# Mutating an antibody Fv against ThiS

The target was the sulfur carrier protein ThiS from Bacteroidota.

Target sequence: MTVNVNNQTKSIVDNSTLKALLEQLNLSADGIAIAINNEIIVKGKWGQTQIHNNDHITIIQATQGG

Starting Fv, with VH and VL each numbered sequentially: VH: EVQLVESGGGLVQPGGSLRLSCAASGFSISSKDMHWVRQAPGKGLEWVAYILPFAGITYYADSVKGRFTISADTSKNTAYLQMNSLRAEDTAVYYCAREGFSIEDDYVALDYWGQGTLVTVSS VL: DIQMTQSPSSLSASVGDRVTITCRASQSISSLLAWYQQKPGKAPKLLIYSASSLQSGVPSRFSGSRSGTDFTLTISSLQPEDFATYYCQQSFGESWTFGQGTKVEIK

Predicted complex (target, then binder):
């Protein structure tokens, strides 16, 4: 299936969870907030949140110095 | 080493206001969710609020929603809890805590705590 | 809000005893449950995260388990320094909640 991640089209495995997508993108660092279709998904729900075709996923990362 | 130091507690009358501070050292709060947890004398722990400072995203317990505001100043590495319209049941030791996080381990828990600051709401 | 029902509210045990504390969630919280220890006059200390994972520096006599919405903290052989109050806490929802606590007293 196809999704939009920070305005970039990505191809991902069908029935992926939000957690699986973040692992695929190698995003395990602190300071991450995630929205799907403009709705914030709290960290506790990432493992159970299904991603659907054409979802708009916004990843917000904290800026570290330098 | 990670340290959290709360300040700003004291005696206040019902209906009054107080602002608590949580000064962090050994890490940047810009990359961490910061929490307030309170404990009334002789009672259990009650989660109050948390903030993602870099995104300005906040969540509150129903018992404080509309009266308390959590905030952060990343330039001072400090989180705050503004408490308005205080009630006797808000009397507690207020702890600041840092959220530890790991996607791989489903690690979402409070790994470092301050020593607390006492707030007493009494006539 | 997700309710966390913890039992017992207190217990007395002897040094060397196996101690078991339980916590039940009012709905599924996956494995997003932590256990904390608190000694009088001190801040809580994280023992277990993700239901069963031991925090660094915590003695191996502490363990956690999950069966559905039922969670258990076990102290395999109680030591004098384990005299404390224990809390479970869920981090699944937008609001976090603690159990009521279990006070462990030495007989």
């Amino acid at each position: 299936m196809t999704v939009n991640v920070n305005n970039q089209t990505k191809s991902i495995v069908d029935n992926s969870t939000l957690k699986a997508l973040l692992e695929q993108l190698n995003l395990s660092a602190d300071g991450i907030a995630i929205a799907i279709n403009n709705e914030i998904i709290v960290k506790g729900k990432w493992g159970q949140t299904q991603i659907h075709n054409n979802d708009h996923i916004t990843i917000i990362q904290a800026t570290q110095g330098g | 080493e990670v340290q959290l130091v709360e300040s700003g507690g004291g005696l206040v009358q019902p209906g009054g206001s107080l602002r608590l501070s949580c000064a962090a050292s050994g890490f940047s709060i810009s990359s961490k969710d910061m929490h307030w947890v309170r404990q009334a004398p002789g009672k259990g722990l009650e989660w109050v609020a948390y903030i993602l400072p870099f995104a300005g995203i906040t969540y509150y317990a129903d018992s404080v929603k509309g009266r308390f505001t959590i905030s952060a100043d990343t330039s001072k590495n400090t989180a705050y809890l503004q408490m308005n319209s205080l009630r006797a049941e808000d009397t507690a030791v207020y702890y600041c805590a840092r959220e530890g996080f790991s996607i791989e381990d489903d690690y979402v828990a409070l790994d470092y705590w301050g020593q607390g600051t006492l707030v007493t709401v009494s006539s | 809000d997700i309710q966390m029902t913890q039992s017992p509210s207190s217990l007395s045990a002897s040094v060397g005893d196996r101690v078991t504390i339980t916590c039940r969630a009012s709905q599924s919280i996956s494995s997003l449950l932590a256990w904390y220890q608190q000694k009088p006059g001190k801040a809580p200390k994280l023992l277990i995260y993700s239901a069963s994972s031991l925090q660094s520096g915590v003695p191996s006599r502490f363990s956690g388990s999950r069966s559905g919405t039922d969670f258990t903290l076990t102290i395999s052989s109680l030591q004098p320094e384990d005299f404390a109050t224990y809390y479970c806490q869920q981090s699944f929802g937008e609001s976090w909640t603690f159990g009521q606590g279990t006070k462990v007293e030495i007989k």

All structures and binding effects here were computed, and none was measured experimentally.

## Round 1

The combination of VH K32N, F54M and F101D with VL S28Q seemed to hurt predicted binding badly against the starting design, which remained the reference. Originally, VH K32 formed a salt bridge with target D30, VH F54 lay against target G31–A33 and I60–A62, and VH F101 rested on target K43 and W46. VL S28 only grazed target Q48. The variant could not be placed reliably, so its contacts were unknown. Removing a charge pair and two aromatic rings together probably took away too much support.

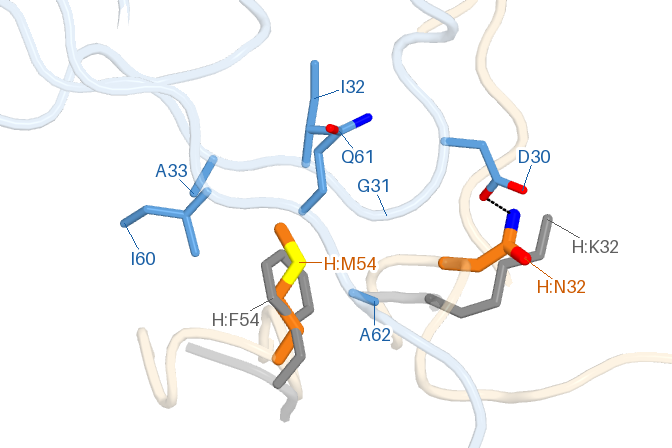
VH F54M and K32N near target D30–A33 and I60–A62, with old side chains gray, new ones orange and target residues blue. Each close-up shows one of several predicted models, with close polar atoms joined by dashes; only those that persist from model to model count as bonds in the text.

## Round 2

What VH S30R and VL F92I did, basically, was boost predicted binding. At VH 30, serine had brushed target A62, while the longer arginine also reached T63 and G66, though lightly. At VL 92, isoleucine sat more loosely than phenylalanine against target G44, K45 and Q48. Elsewhere, VH F54 eased off target A33, and VL E94 gained a salt bridge with target K45. That bridge may have helped, but neither mutation could be credited alone. Both entered the reference.

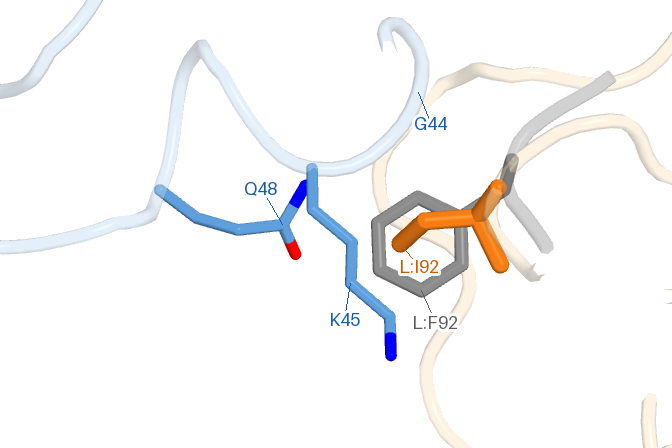
VL F92I beside target G44, K45 and Q48.

## Round 3

For VH R30H and Y59D with VL E94A, the computed call was worse. VH H30 kept only a faint contact with target A62. VH Y59 had covered target V42, whereas aspartate made no lasting contact. VL A94 lost the glutamate's salt bridge with target K45 and most of its contact with V42. Uncovering this hydrophobic valine from both chains was a plausible cost. The reference stood.

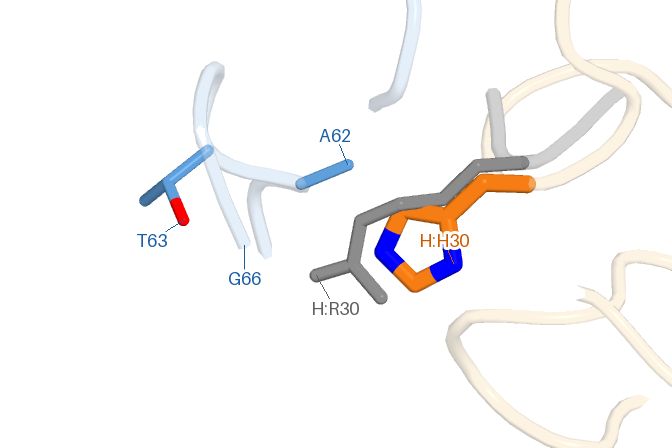
VH R30H near target A62, T63 and G66.

## Round 4

In the variant with VH R30V, VH S31D and VL I92H, predicted recognition of the target was far poorer, and it was dropped. VH V30 no longer reached target T63 or G66, and VL E94 lost its bridge to target K45. Yet VH D31 pressed closer to target G31, and VL H92 lay against target K45 and hydrogen-bonded to Q48. Those gains were not enough, perhaps because the new aspartate brought negative charge near target D30.

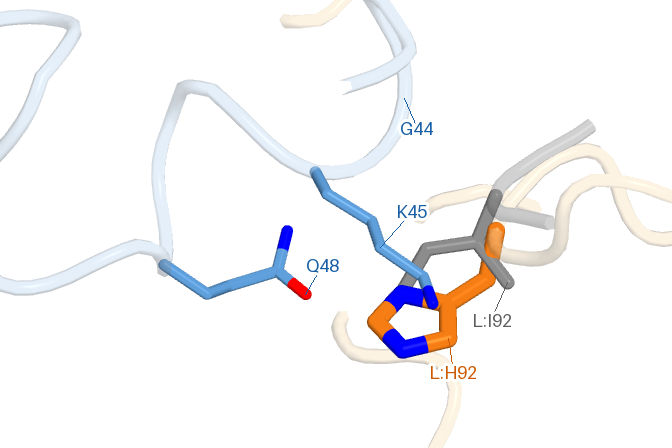
VL I92H with target G44, K45 and Q48.

## Round 5

With VH S31T and Y107R, binding was expected to be neither stronger nor weaker. Serine at VH 31 had skimmed target D30, G31 and A62, and threonine, with its extra methyl group, settled against G31. Neither tyrosine nor arginine at VH 107 engaged the target consistently. So small a change at the interface fitted the flat result, and the reference was kept.

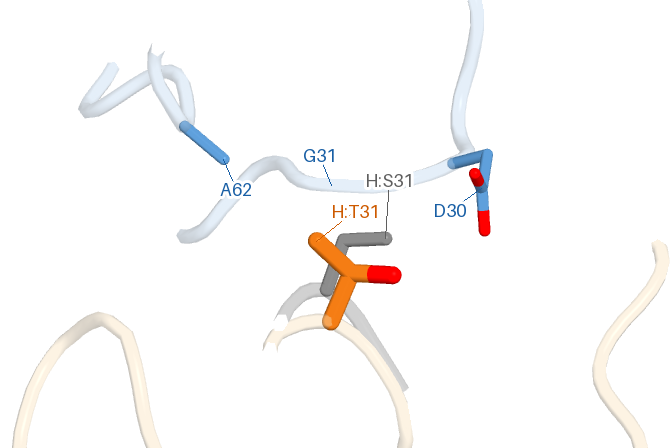
VH S31T next to target D30, G31 and A62.

## Round 6

The VH L52D and I57M mutations seemed to hurt modelled binding severely and were discarded. In the reference, VH L52 lightly touched target I32 and A33, and VH I57 leaned on target I40. No dependable complex emerged for the variant. Burying an aspartate beside nonpolar residues may have been costly, although exchanging a branched isoleucine for a flexible methionine could also have contributed.

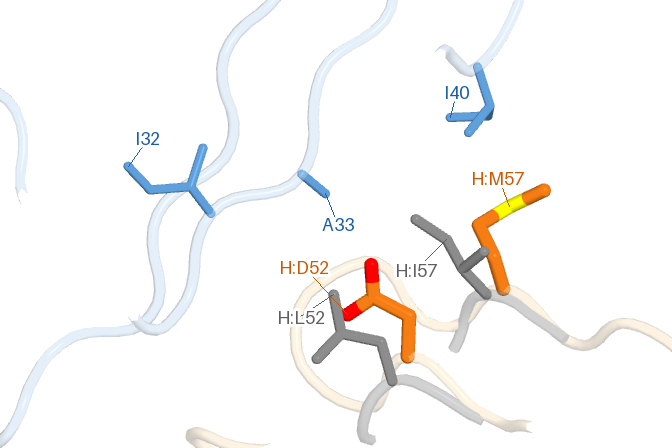
VH I57M and L52D, overlaid on the reference pose, near target I32, A33 and I40.

## Round 7

What VH D33G, F54Y and E99D did together with VL I92A was sharply reduce predicted binding. VH D33 had formed a salt bridge with target K43, with VH E99 close by. Glycine removed the first acid and aspartate shortened the second. Tyrosine added a hydroxyl to the VH 54 ring beside target I32 and I60, and alanine shrank the already loose VL 92. The variant's placement was too uncertain to show which change mattered, and none was retained.

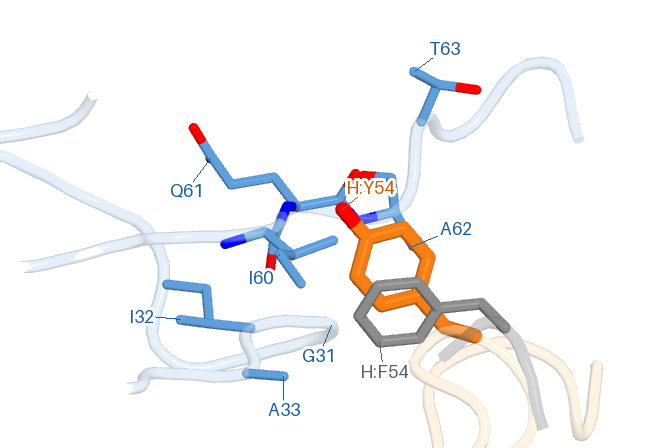
VH F54Y, overlaid on the reference pose, among target G31–A33 and I60–T63.

## Round 8

For VH R30L, S31W and F54S with VL E94Y, the predicted call was far worse, leaving the reference in place. VH S54 exchanged the ring's broad packing for hydrogen bonds to the backbone of target G31 and A62. VH W31 spread over target G31, Q61 and Q64, while VH L30 just reached A62. VL Y94 gave up the bridge to target K45 to lie on I40 and V42 and hydrogen-bond to the I40 backbone, and VH Y59 lost its hold on target V42. The new contacts apparently could not replace the old, with the missing VH 54 ring one likely cost.

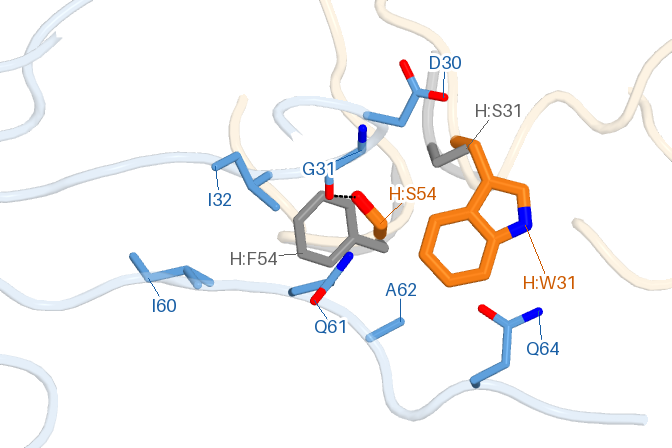
VH F54S and S31W with target D30–I32, I60–A62 and Q64.

## Round 9

In the variant carrying VH R30Y, F101R and I103F plus VL S30F, modelled recognition was poorer, so the reference stayed. VH F101 and I103 had together covered target K19, L22, A29, K43 and W46, and neither replacement held a stable contact. Arginine probably suited this hydrophobic, lysine-edged patch badly, and phenylalanine may have been too bulky for the isoleucine's place. New packing of VH Y30 on target A62 and VL F30 on target Q48 did not compensate.

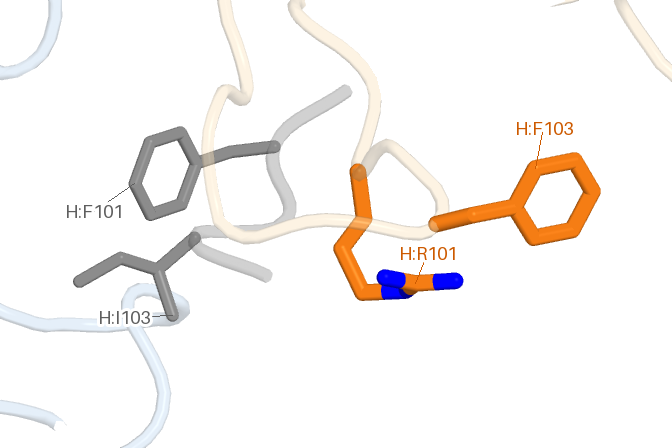
VH I103F and F101R, with the old binder overlaid on the new pose and no target residue near enough to draw.

## Round 10

The expected effect of VH R30Y, S31Q and D33Y was much weaker binding, and they were set aside. VH Y30 and Q31 both lay against target A62, and VH Q31 made a backbone hydrogen bond with target G31. VH Y33 still touched target K43 but could not pair with its charge as aspartate had. VH E99 picked up a bridge to that lysine, while VL E94 lost its bridge to target K45. The result suggested, without isolating it, a need for the acid at VH 33.

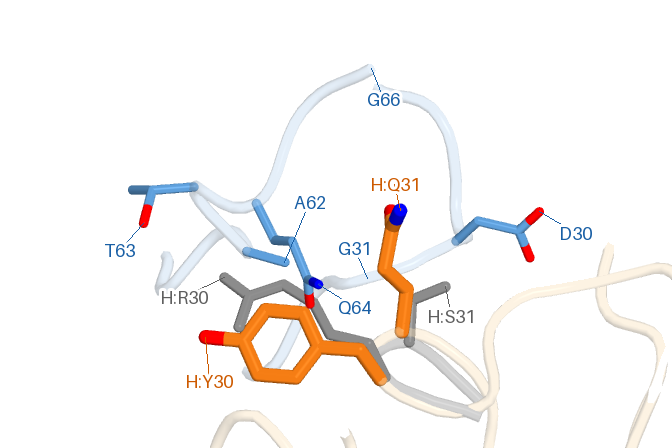
VH S31Q and R30Y near target D30, G31, A62–Q64 and G66.

## Round 11

The combination of VH S31T with VL L32I and I92Y seemed to help predicted binding, and it became the reference. VL Y92 made firm contact with target G44, K45 and Q48, which isoleucine had only skimmed. VH T31 again settled on target G31, while VL I32 drew back from target G44 and VL E94 lost its bridge to target K45. A flat ring can lie close over a glycine, which may explain the gain. VH S31T had appeared in the neutral round 5, pointing toward the VL pair without separating them.

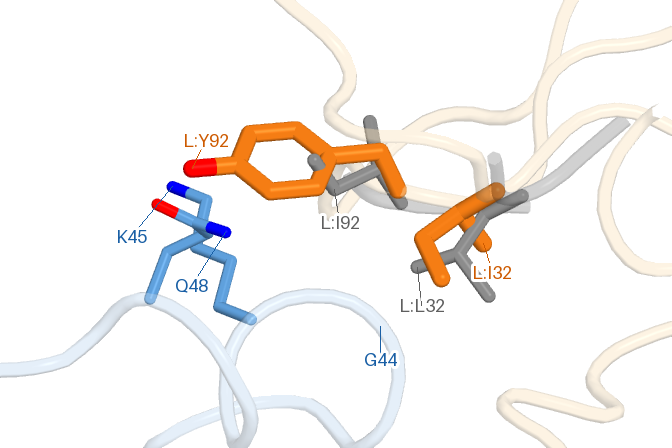
VL I92Y and L32I beside target G44, K45 and Q48.

## Round 12

What VH F101W, VH I103V and VL I32Y did, basically, was reduce computed binding a great deal. VH W101 kept the same target partners, A29, K43 and W46, but the shorter VH V103 no longer reached target L22. VL Y32 moved against target G44, and VL Y92 lost its packing there. Poorer hydrophobic filling and competition between the tyrosines were both possible causes. The reference was unchanged.

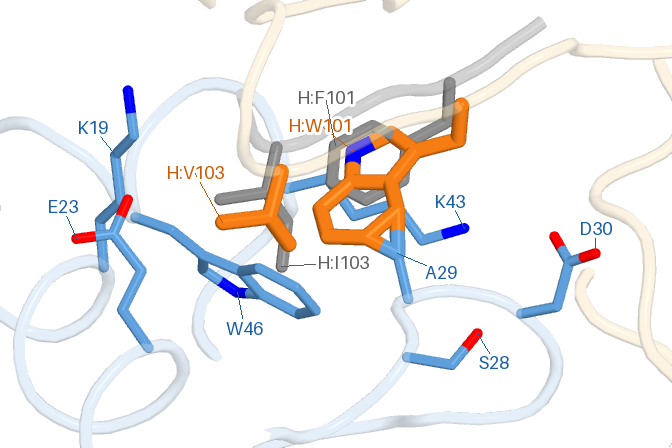
VH I103V and F101W among target K19, E23, S28–D30, K43 and W46.

## Round 13

For VH I103M with VL I32R and Y92W, the modelled call was far worse, and none was carried forward. VH M103 kept target L22 but lost W46. VL R32 hydrogen-bonded to the backbone of target G44, while VL W92 came off that glycine. The bridge from VH D106 to target K19 also went, as did the packing of VL S30 on target Q48 and VL E94 on target V42. Such scattered losses suggested that the new side chains had disturbed the overall fit.

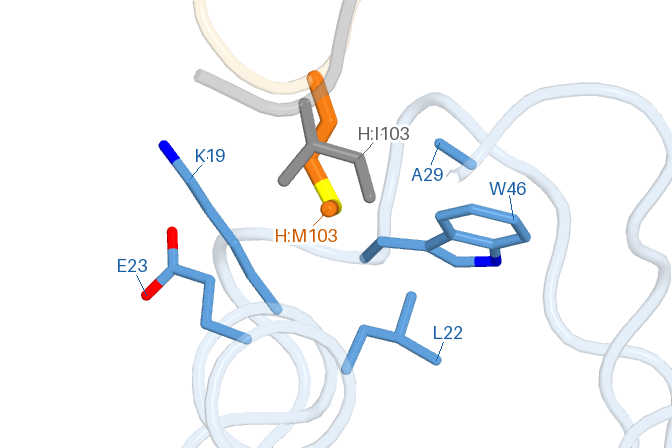
VH I103M with target K19, L22, E23, A29 and W46.

## Round 14

In the variant with VH Y59D, VH D106L and VL S91P, predicted recognition was much poorer, and the reference held. As in round 3, VH D59 let go of target V42. VH L106 could not keep the salt bridge with target K19, and nearby VH I103 lost both its hydrogen bond to that lysine and its contact with target L22. VL P91 grazed target G44 as serine had, but VL Y92 slipped off target Q48. The damage was probably shared among these sites.

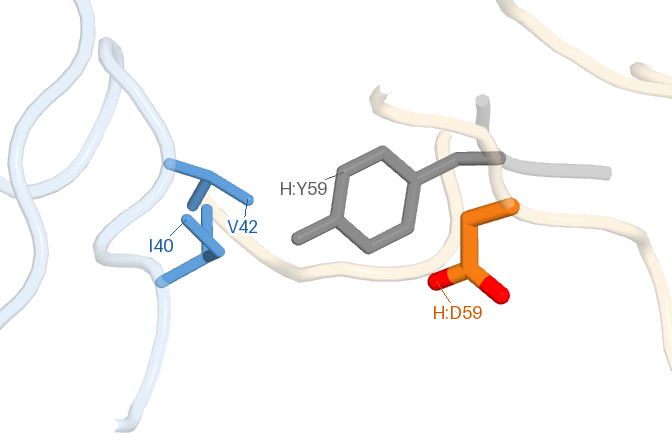
VH Y59D near target I40 and V42.

## Round 15

The likely effect of VH P53A and E104K was that predicted binding got neither stronger nor weaker. VH 53 had no persistent target contact before or after. VH K104 brushed target K19, as glutamate had, and also E23, while VH I103 lost its backbone hydrogen bond to target K19. Tolerance of a charge reversal suggested that VH 104 was peripheral. The reference did not change.

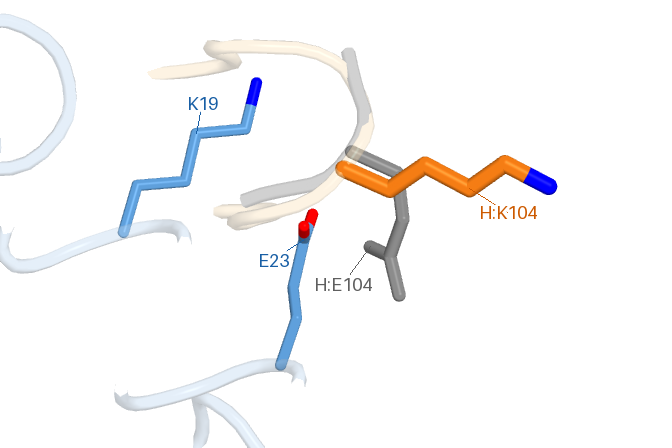
VH E104K beside target K19 and E23.

## Round 16

Pairing VH E104K with VL G93N seemed to do essentially nothing to computed binding, and the reference stayed. VH K104 now made a backbone hydrogen bond to target K19. VL N93, like glycine, only skimmed target V42 and K45. Its neighbours shifted, however: VL Y92 gained a backbone hydrogen bond with target K45, and VL E94 bridged to that lysine but left target V42. These gains and losses may have cancelled out.

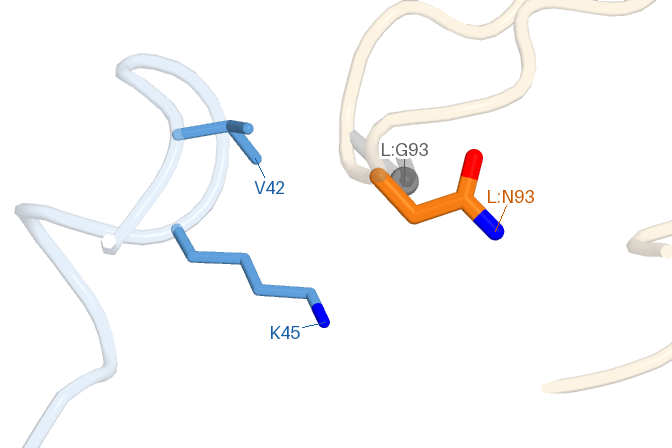
VL G93N next to target V42 and K45.

## Round 17

What VH L52Q, P53A and E104K did together with VL G93N was boost predicted binding, and all entered the reference. Where VH L52 had loosely touched target I32 and A33, glutamine hydrogen-bonded to the I32 backbone. VH A53 stayed clear of the target, and VH K104 and VL N93 remained marginal. VH I103 gained packing against target E23, and VL E94 recovered its bridge to target K45.

The other mutations had been neutral in pairs in rounds 15 and 16, making VH L52Q the likeliest contributor, though it was never tried alone. Unlike the aspartate of round 6, glutamine can donate a hydrogen bond without burying a charge.

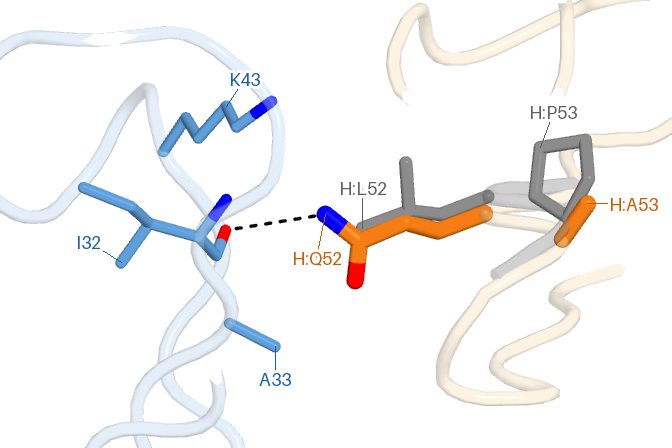
VH L52Q and P53A near target I32, A33 and K43.

## Final design

The round 17 variant was the best overall and was predicted to bind far better than the start. It carried VH S30R, S31T, L52Q, P53A and E104K, with VL L32I, F92Y and G93N, and its interface was modelled with confidence.

Final sequence: VH: EVQLVESGGGLVQPGGSLRLSCAASGFSIRTKDMHWVRQAPGKGLEWVAYIQAFAGITYYADSVKGRFTISADTSKNTAYLQMNSLRAEDTAVYYCAREGFSIKDDYVALDYWGQGTLVTVSS VL: DIQMTQSPSSLSASVGDRVTITCRASQSISSILAWYQQKPGKAPKLLIYSASSLQSGVPSRFSGSRSGTDFTLTISSLQPEDFATYYCQQSYNESWTFGQGTKVEIK

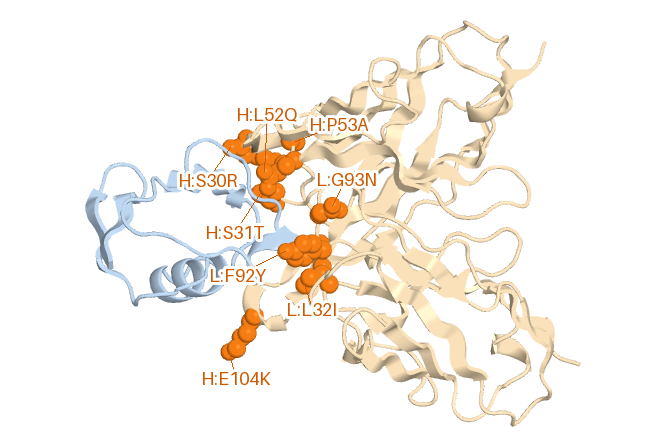
The final complex, with the target pale blue, the binder pale orange and side chains that differ from the start as orange spheres.

## What ThiS wants from a binder

The predictions favored keeping the hydrophobic anchors: VH F54 against target G31–A33 and I60–A62, VH F101 and I103 around target W46 and L22, and VH I57 and Y59 over target I40 and V42. They also favored complementary charges, with VH D33 facing target K43, VH D106 facing target K19 and VH K32 facing target D30. The bridge from VL E94 to target K45 looked less essential, since one improvement came without it.

Around that core, the favored combination had a neutral hydrogen-bonding glutamine at VH 52 and a tyrosine at VL 92 beside an aliphatic VL 32. VH 53, 104 and 107 appeared tolerant of change.

Because mutations always came in groups, the cautions are inferences. The predictions argued against putting charges on hydrophobic contacts, resizing the anchors, removing the VH acids that paired with target lysines, and crowding target G44. New contacts elsewhere did not rescue variants that gave up an anchor.